# Replacements in a minibinder against a fatty acid-binding protein

The binder covers a surface of strands, helices and loops on Branchiostoma fatty acid-binding protein 9-like, where oily side chains mix with polar and charged ones. All structures and outcomes here are computed rather than measured, and real binding may differ.

Target sequence: MSIADHNGTWKQISAENFLPLLDVIGVSDEVRGRFKANDAALVTSVAVEGDTVTWTTGTQTGITISKNTYNWGQEFEEASLDGKRRMTVHTYEGGSKILTVIPNFDGQGTPMNMTREVVDGKKVVIISFKGITANLIYEKV

Starting binder, 68 residues: MSEVRKYFTEEERRRVRERLYDQYGFAKVMALQDGGLPADEDPDETFERFLDDLLDEELRIILARRQQ

Predicted structure:
């Protein structure tokens, strides 16, 4: 198992506890209502050279939505599609497992934690914030 | 190309664009991937360009299906 296991086209098959997570994040009812189940598949392209990671997300037809470059274990600033700028650290935990910490997700000192791992052909994403833990499962298509 | 847009009304294009926004809303992108952008990018401009590209792609698919 390796970070390269994240490469591929992934479609969400479950999203346990995600709406409660959005509630504690504080998204508006309008935004929350827009995140109904959808079947869009997203393509992950990850490249690692030494400790440097380039992570790209896009569509199957090659339209890129995000691309970022960072180093394992190094806190860095990034822009988010929600319009905010946050300090983030990604840590390689071995195999395909990545730990992500956003130490001050809400601007009030509350962290968000995430793990991402590919297990048995499924991508498992676990997100924790303010005592809510969401479990998102993706299958390779 | 953007020429596909001429086969659709402004209202049709707007409805498709809103549906695409729902499919690719930033919260799902954040939860799925490292949905971040370089700190010097404007996220609103980046997302709007992404939606415009998606719109053109989706309109081409819809048009092709109408011709089948």
């Amino acid at each position: 198992m390796s970070i390269a296991d994240h490469n591929g086209t992934w479609k969400q098959i479950s999203a346990e506890n995600f709406l409660p997570l959005l509630d504690v994040i504080g998204v508006s009812d309008e935004v929350r209502g827009r995140f109904k189940a959808n079947d869009a598949a997203l393509v992950t392209s990850v490249a690692v050279e030494g400790d440097t990671v380039t992570w790209t997300t896009g569509t199957q037809t090659g339209i890129t939505i995000s691309k970022n470059t960072y180093n394992w274990g190094q806190e860095f600033e990034e822009a988010s599609l929600d319009g905010k700028r946050r300090m983030t650290v990604h840590t390689y935990e071995g195999g395909s497992k990545i730990l992500t910490v956003i130490p001050n997700f809400d601007g009030q000192g509350t962290p968000m934690n995430m793990t991402r791992e590919v297990v048995d052909g499924k991508k498992v994403v676990i997100i924790s914030f303010k005592g809510i833990t969401a479990n998102l499962i993706y299958e390779k298509v | 190309m953007s020429e596909v847009r001429k086969y659709f009304t402004e209202e049709e294009r707007r409805r498709v664009r809103e549906r695409l926004y729902d499919q690719y809303g930033f919260a799902k992108v954040m939860a799925l991937q490292d949905g971040g952008l370089p700190a010097d990018e404007d996220p609103d401009e980046t997302f709007e360009r992404f939606l415009d590209d998606l719109l053109d792609e989706e309109l081409r698919i819809i048009l092709a299906r109408r011709q089948q």

Each variant is made from, and compared with, the current lead, meaning the best design so far.

## G36L

Q: What happens when leucine replaces the binder's loop glycine G36?

A: Computed binding goes down sharply. G36 only grazes target S66, N68 and their neighbours, and the variant cannot be placed reliably. Leucine may need more room, or restrict a bend that glycine allows.

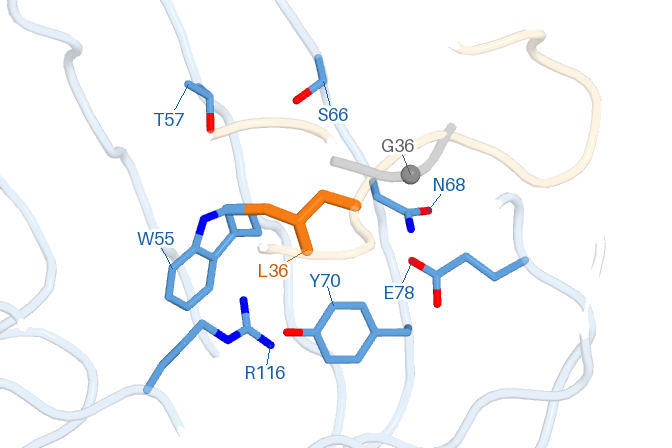
G36L near target S66, N68 and E78, with the old residue gray, the new one orange and the target's residues blue. Each close-up shows one of several predicted models, with close polar atoms joined by dashes; the text goes by what most predictions agree on, which may be fewer bonds.

## F50Y

Q: How does tyrosine fare at F50, in helix 3?

A: The variant is predicted to bind far worse. F50 rests against target T59, I63 and I65, whereas Y50 yields no dependable pose. The added hydroxyl may suit this largely nonpolar patch poorly.

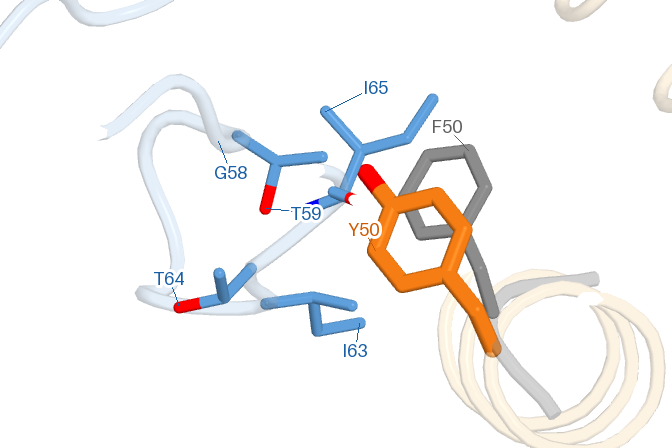
F50Y laid onto the earlier pose, beside target T59, I63 and I65.

## Q33L

Q: What does Q33L do in helix 2?

A: It is expected to enhance affinity and becomes the current lead. Glutamine hardly reaches target T57 and R116, while leucine nestles against F18, M114 and I127, probably burying more oily surface. Binder F26 and M30 also gain contact with target F18.

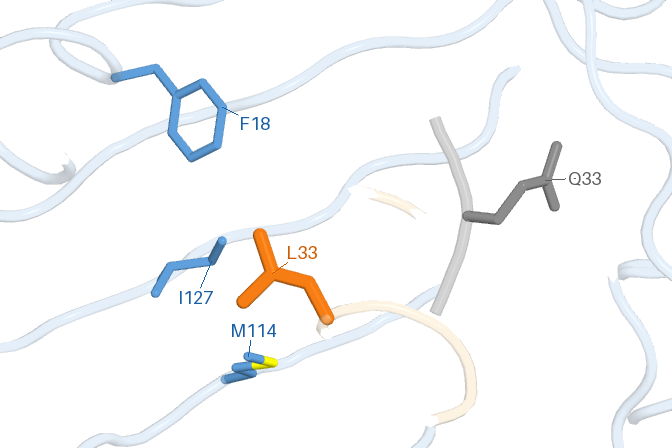
Q33L with target F18, M114 and I127, the old binder laid onto the new pose.

## F50Y alongside L33

Q: What does F50Y do with L33 in place?

A: It is again predicted to destabilize the complex greatly. Phenylalanine's packing against target T59 and I63 through I65 gives way to an uncertain placement, which again suggests an unwelcome hydroxyl.

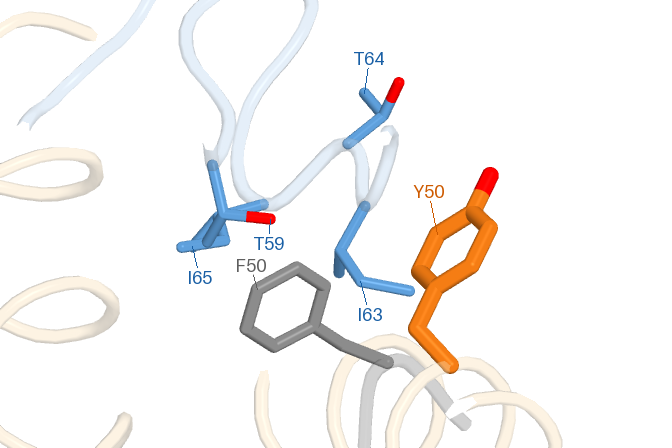
F50Y beside target T59, I63, T64 and I65.

## D34E

Q: What comes of lengthening a helix 2 acid with D34E?

A: This variant is expected to be a stronger binder and is carried forward. Glutamate keeps the salt bridge to target K123 and a backbone hydrogen bond to R116. It trades W55 packing and the R116 salt bridge for packing and a hydrogen bond with target Y138, so the extra reach may help.

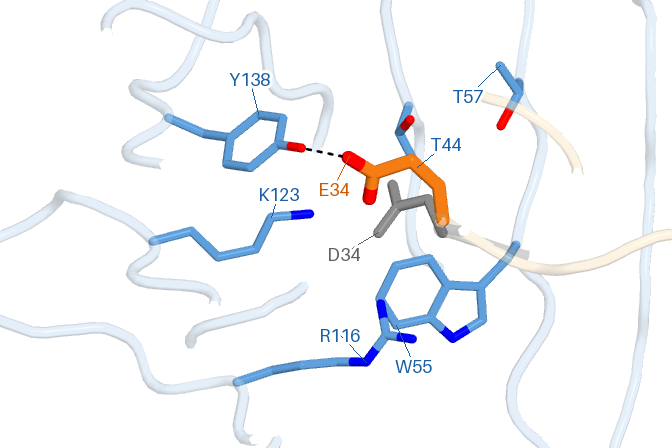
D34E among target W55, R116, K123 and Y138.

## D53W

Q: What if tryptophan replaces D53 in helix 3?

A: Computed binding drops steeply. Aspartate lies against target I63, but the variant has no trustworthy pose. The bulky ring may not fit there.

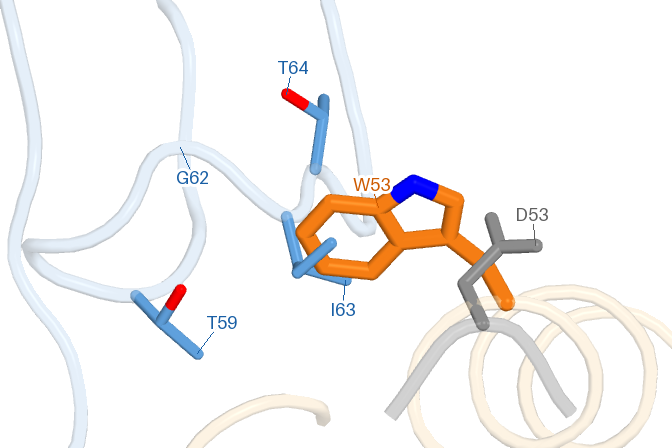
D53W laid onto the earlier pose, near target T59, I63 and T64.

## E57Y

Q: How does E57Y, further along helix 3, compare?

A: Predicted binding is about the same, so E57 stays. Tyrosine exchanges a hydrogen bond to target T61 for packing against it, and still touches I63. The loss and gain may cancel.

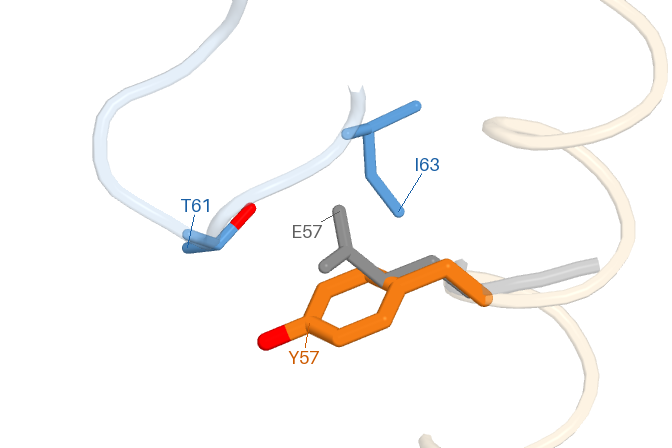
E57Y beside target T61 and I63.

## Y24W and D40E

Q: What follows from pairing Y24W in helix 2 with D40E in the loop?

A: Expected affinity hardly moves, and neither is kept. Tryptophan retains target T59 and swaps L42 for A40 and I65, plausibly doing much the same job as tyrosine. Either acid at binder position 40 only brushes target R85.

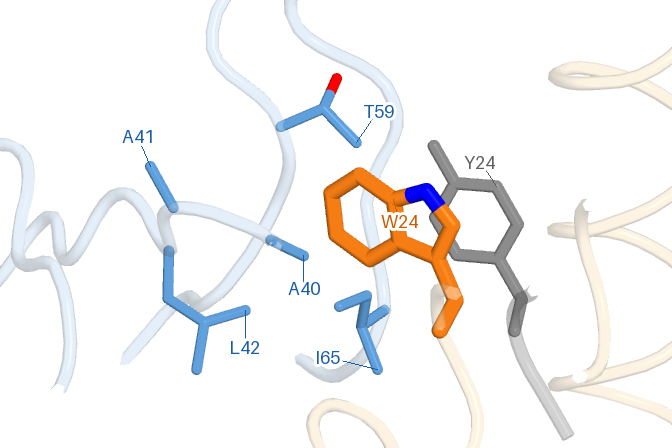
Y24W among target A40, L42, T59 and I65.

## F50L

Q: How does leucine do in place of F50?

A: The variant is expected to be a much weaker binder. Leucine holds target I63 and I65 but loses T59 and T64. Taken with F50Y, this suggests that the patch favors a broad, wholly nonpolar ring.

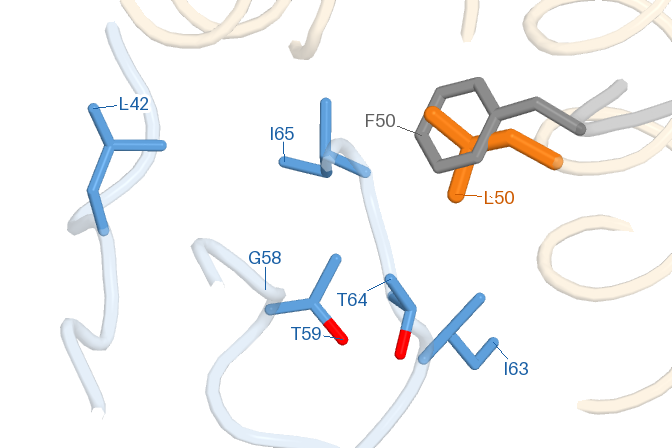
F50L with target T59, I63, T64 and I65.

## E34D and G36Q

Q: What happens when the reversal E34D accompanies the loop replacement G36Q?

A: The pair is predicted to bind far worse. No reliable pose remains to show what becomes of E34's bonds to target R116, K123 and Y138. Earlier leads accommodated aspartate, so suspicion falls on losing glycine, though this variant cannot separate the two.

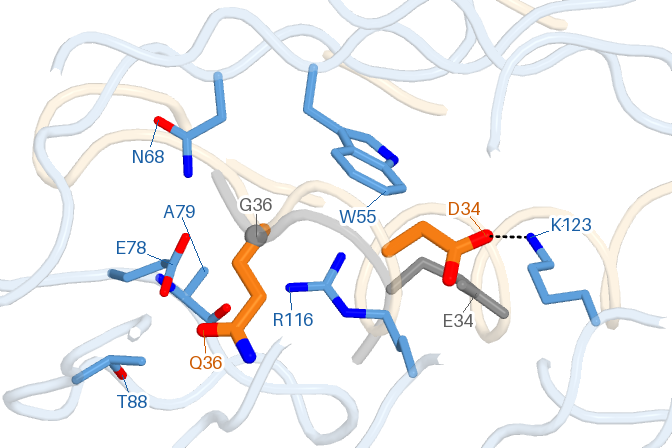
E34D and G36Q near target N68, E78, R116 and K123.

## E34Q and L37I

Q: What about E34Q in helix 2 with L37I in the loop?

A: Together they are expected to reduce affinity greatly. Neutral glutamine loses the salt bridge to target K123 and the hydrogen bond to Y138. Isoleucine keeps the backbone bond to target A79 but shifts its packing from S66 to A79. The lost charge is a plausible cause, although either replacement could contribute.

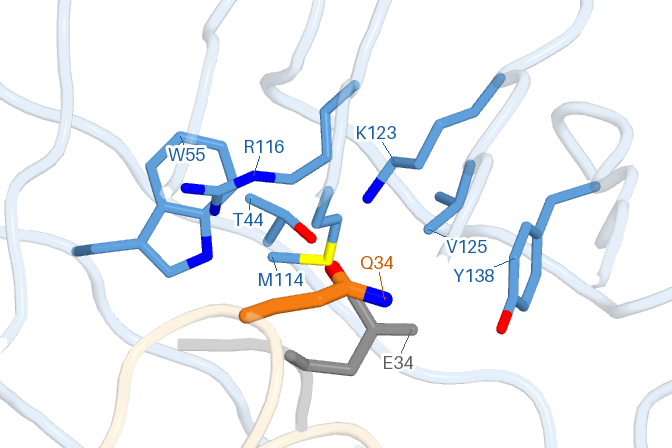
E34Q among target M114, R116, K123 and Y138.

## Y24V

Q: What does valine do in place of Y24?

A: Computed binding falls a long way. Tyrosine lies against target L42 and T59, while valine scarcely reaches T59. It is probably too short to cover this patch.

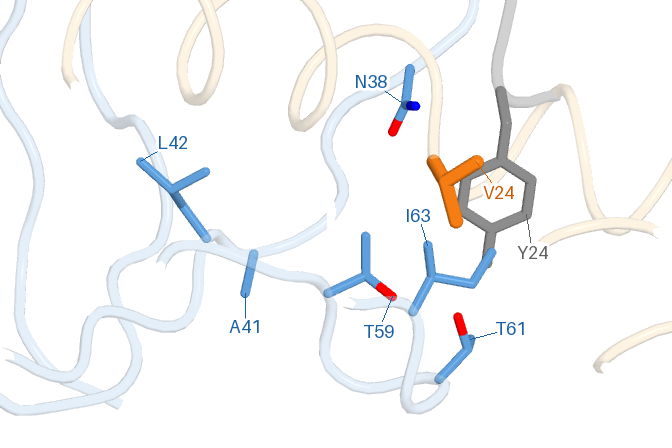
Y24V near target L42 and T59.

## L54A

Q: What is the effect of trimming L54, in helix 3, to alanine?

A: Predicted binding is essentially unchanged, and the current lead keeps leucine. Alanine gives up most of the contact with target I63, suggesting that this contact contributes little.

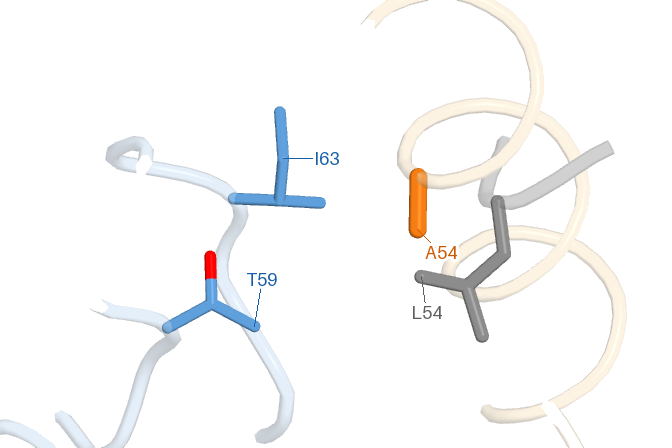
L54A beside target T59 and I63.

## Y24E

Q: How does glutamate fare at Y24?

A: It is predicted to destabilize the complex severely. Packing against target L42 and T59 dwindles to a glancing touch on A40. Alongside the valine and tryptophan variants, this points to a need for a large aromatic side chain.

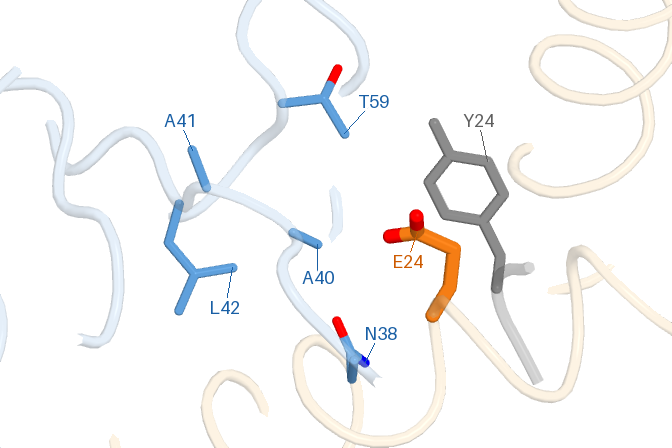
Y24E near target A40, L42 and T59.

## A27I

Q: What if A27, in helix 2, grows to isoleucine?

A: A much weaker binder is expected. Isoleucine adds target A40 and I65 to alanine's contact with L42. However, binder Y24 loses target L42, and binder F26 loses target L22 and V31, so the added bulk may displace its neighbours.

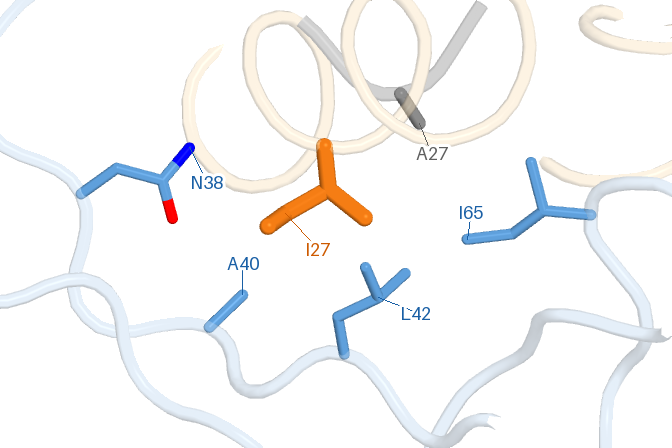
A27I with target A40, L42 and I65, the old binder laid onto the new pose.

## F26Y and G36S

Q: What results from F26Y in helix 2 plus G36S in the loop?

A: Computed binding goes down heavily. Tyrosine keeps target F35 but leaves the oily F18, L22 and V31 and hydrogen-bonds to Q12. Serine gains backbone bonds to target K67 and N68. The new polar bonds may not repay the lost packing, but neither replacement is tested alone.

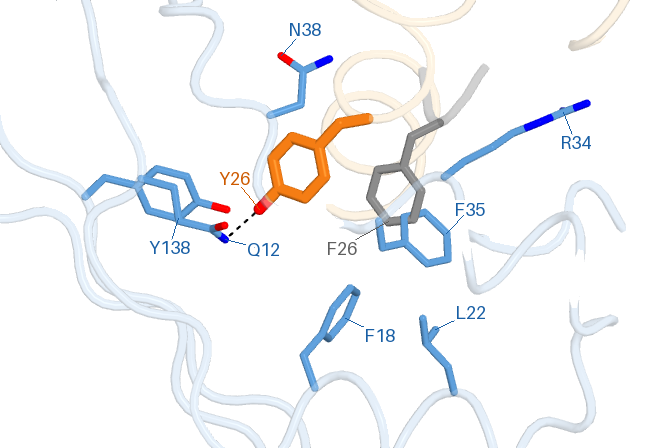
F26Y among target Q12, F18, L22 and F35.

## V29I and L37F

Q: How do V29I in helix 2 and L37F in the loop do together?

A: The variant is predicted to bind better and becomes the current lead. Phenylalanine keeps the contact with target S66 and the backbone bond to A79, and also reaches I65. Isoleucine leaves target V27 and only skims F18 and L22. The ring's added packing may help, though the credit cannot be divided.

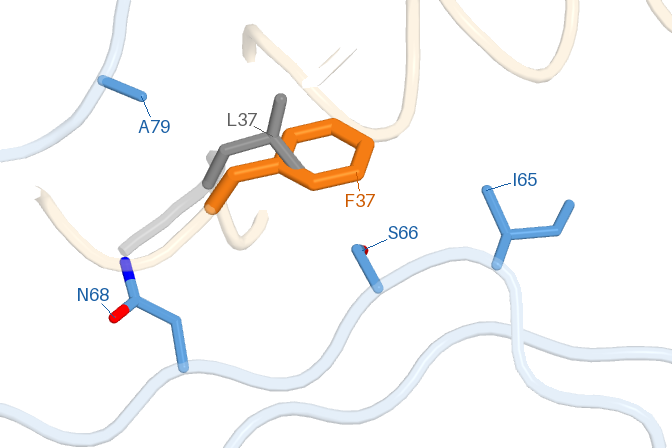
L37F with target I65, S66 and A79.

## L32F and D40G

Q: What do L32F in helix 2 and D40G in the loop bring?

A: Computed binding stays about level, so neither is adopted. Phenylalanine keeps target S80 and L81 and adds packing against R86 and F105, but loses the backbone bond to R86, perhaps an even trade. Glycine, like aspartate, hardly meets target R85.

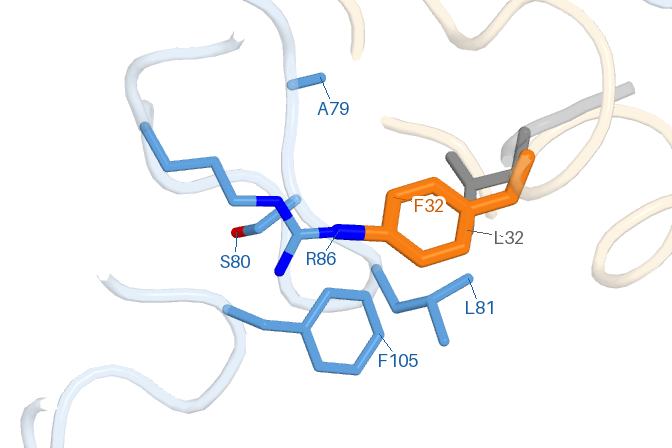
L32F among target S80, L81, R86 and F105.

## The design with V29I, Q33L, D34E and L37F

The best design overall carries these four replacements. It is predicted to bind far better than the starting binder, with a confidently modelled interface.

Final sequence: MSEVRKYFTEEERRRVRERLYDQYGFAKIMALLEGGFPADEDPDETFERFLDDLLDEELRIILARRQQ

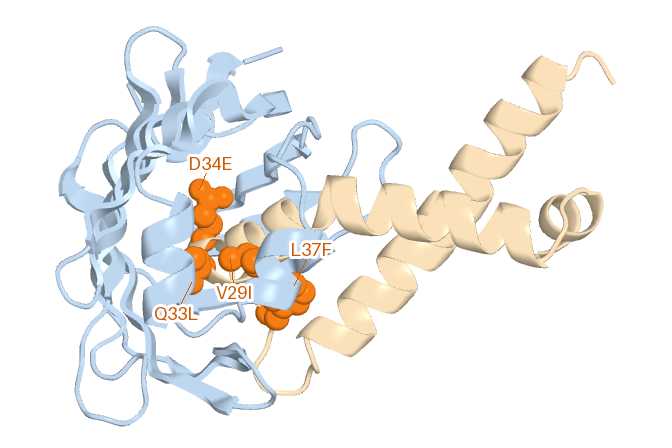
The whole final complex, with the target pale blue, the binder pale orange and the side chains that differ from the start as orange spheres.

## What this target wants from a binder

The predictions favor a largely nonpolar helix 2 with a well-placed acid. Binder position 24 seems to need a large aromatic ring near target L42 and T59, while F26 covers target F18, L22 and F35. Leucine is preferred to glutamine at 33, where it finally rests against target F105 and M112. Glutamate is preferred to aspartate at 34, pairing with target K123.

In the loop, F37 combines packing on target I65 and S66 with a backbone bond to A79, though its predicted benefit is seen only together with I29. Helix 3 relies on phenylalanine at 50, where both tyrosine and leucine fare poorly. Binder positions 32, 40, 54 and 57 appear more forgiving.

The predictions argue against short or acidic side chains at 24 and extra bulk at 27 or 53. They also favor keeping glycine at 36, since every variant that replaces it, alone or in a pair, is expected to bind far worse.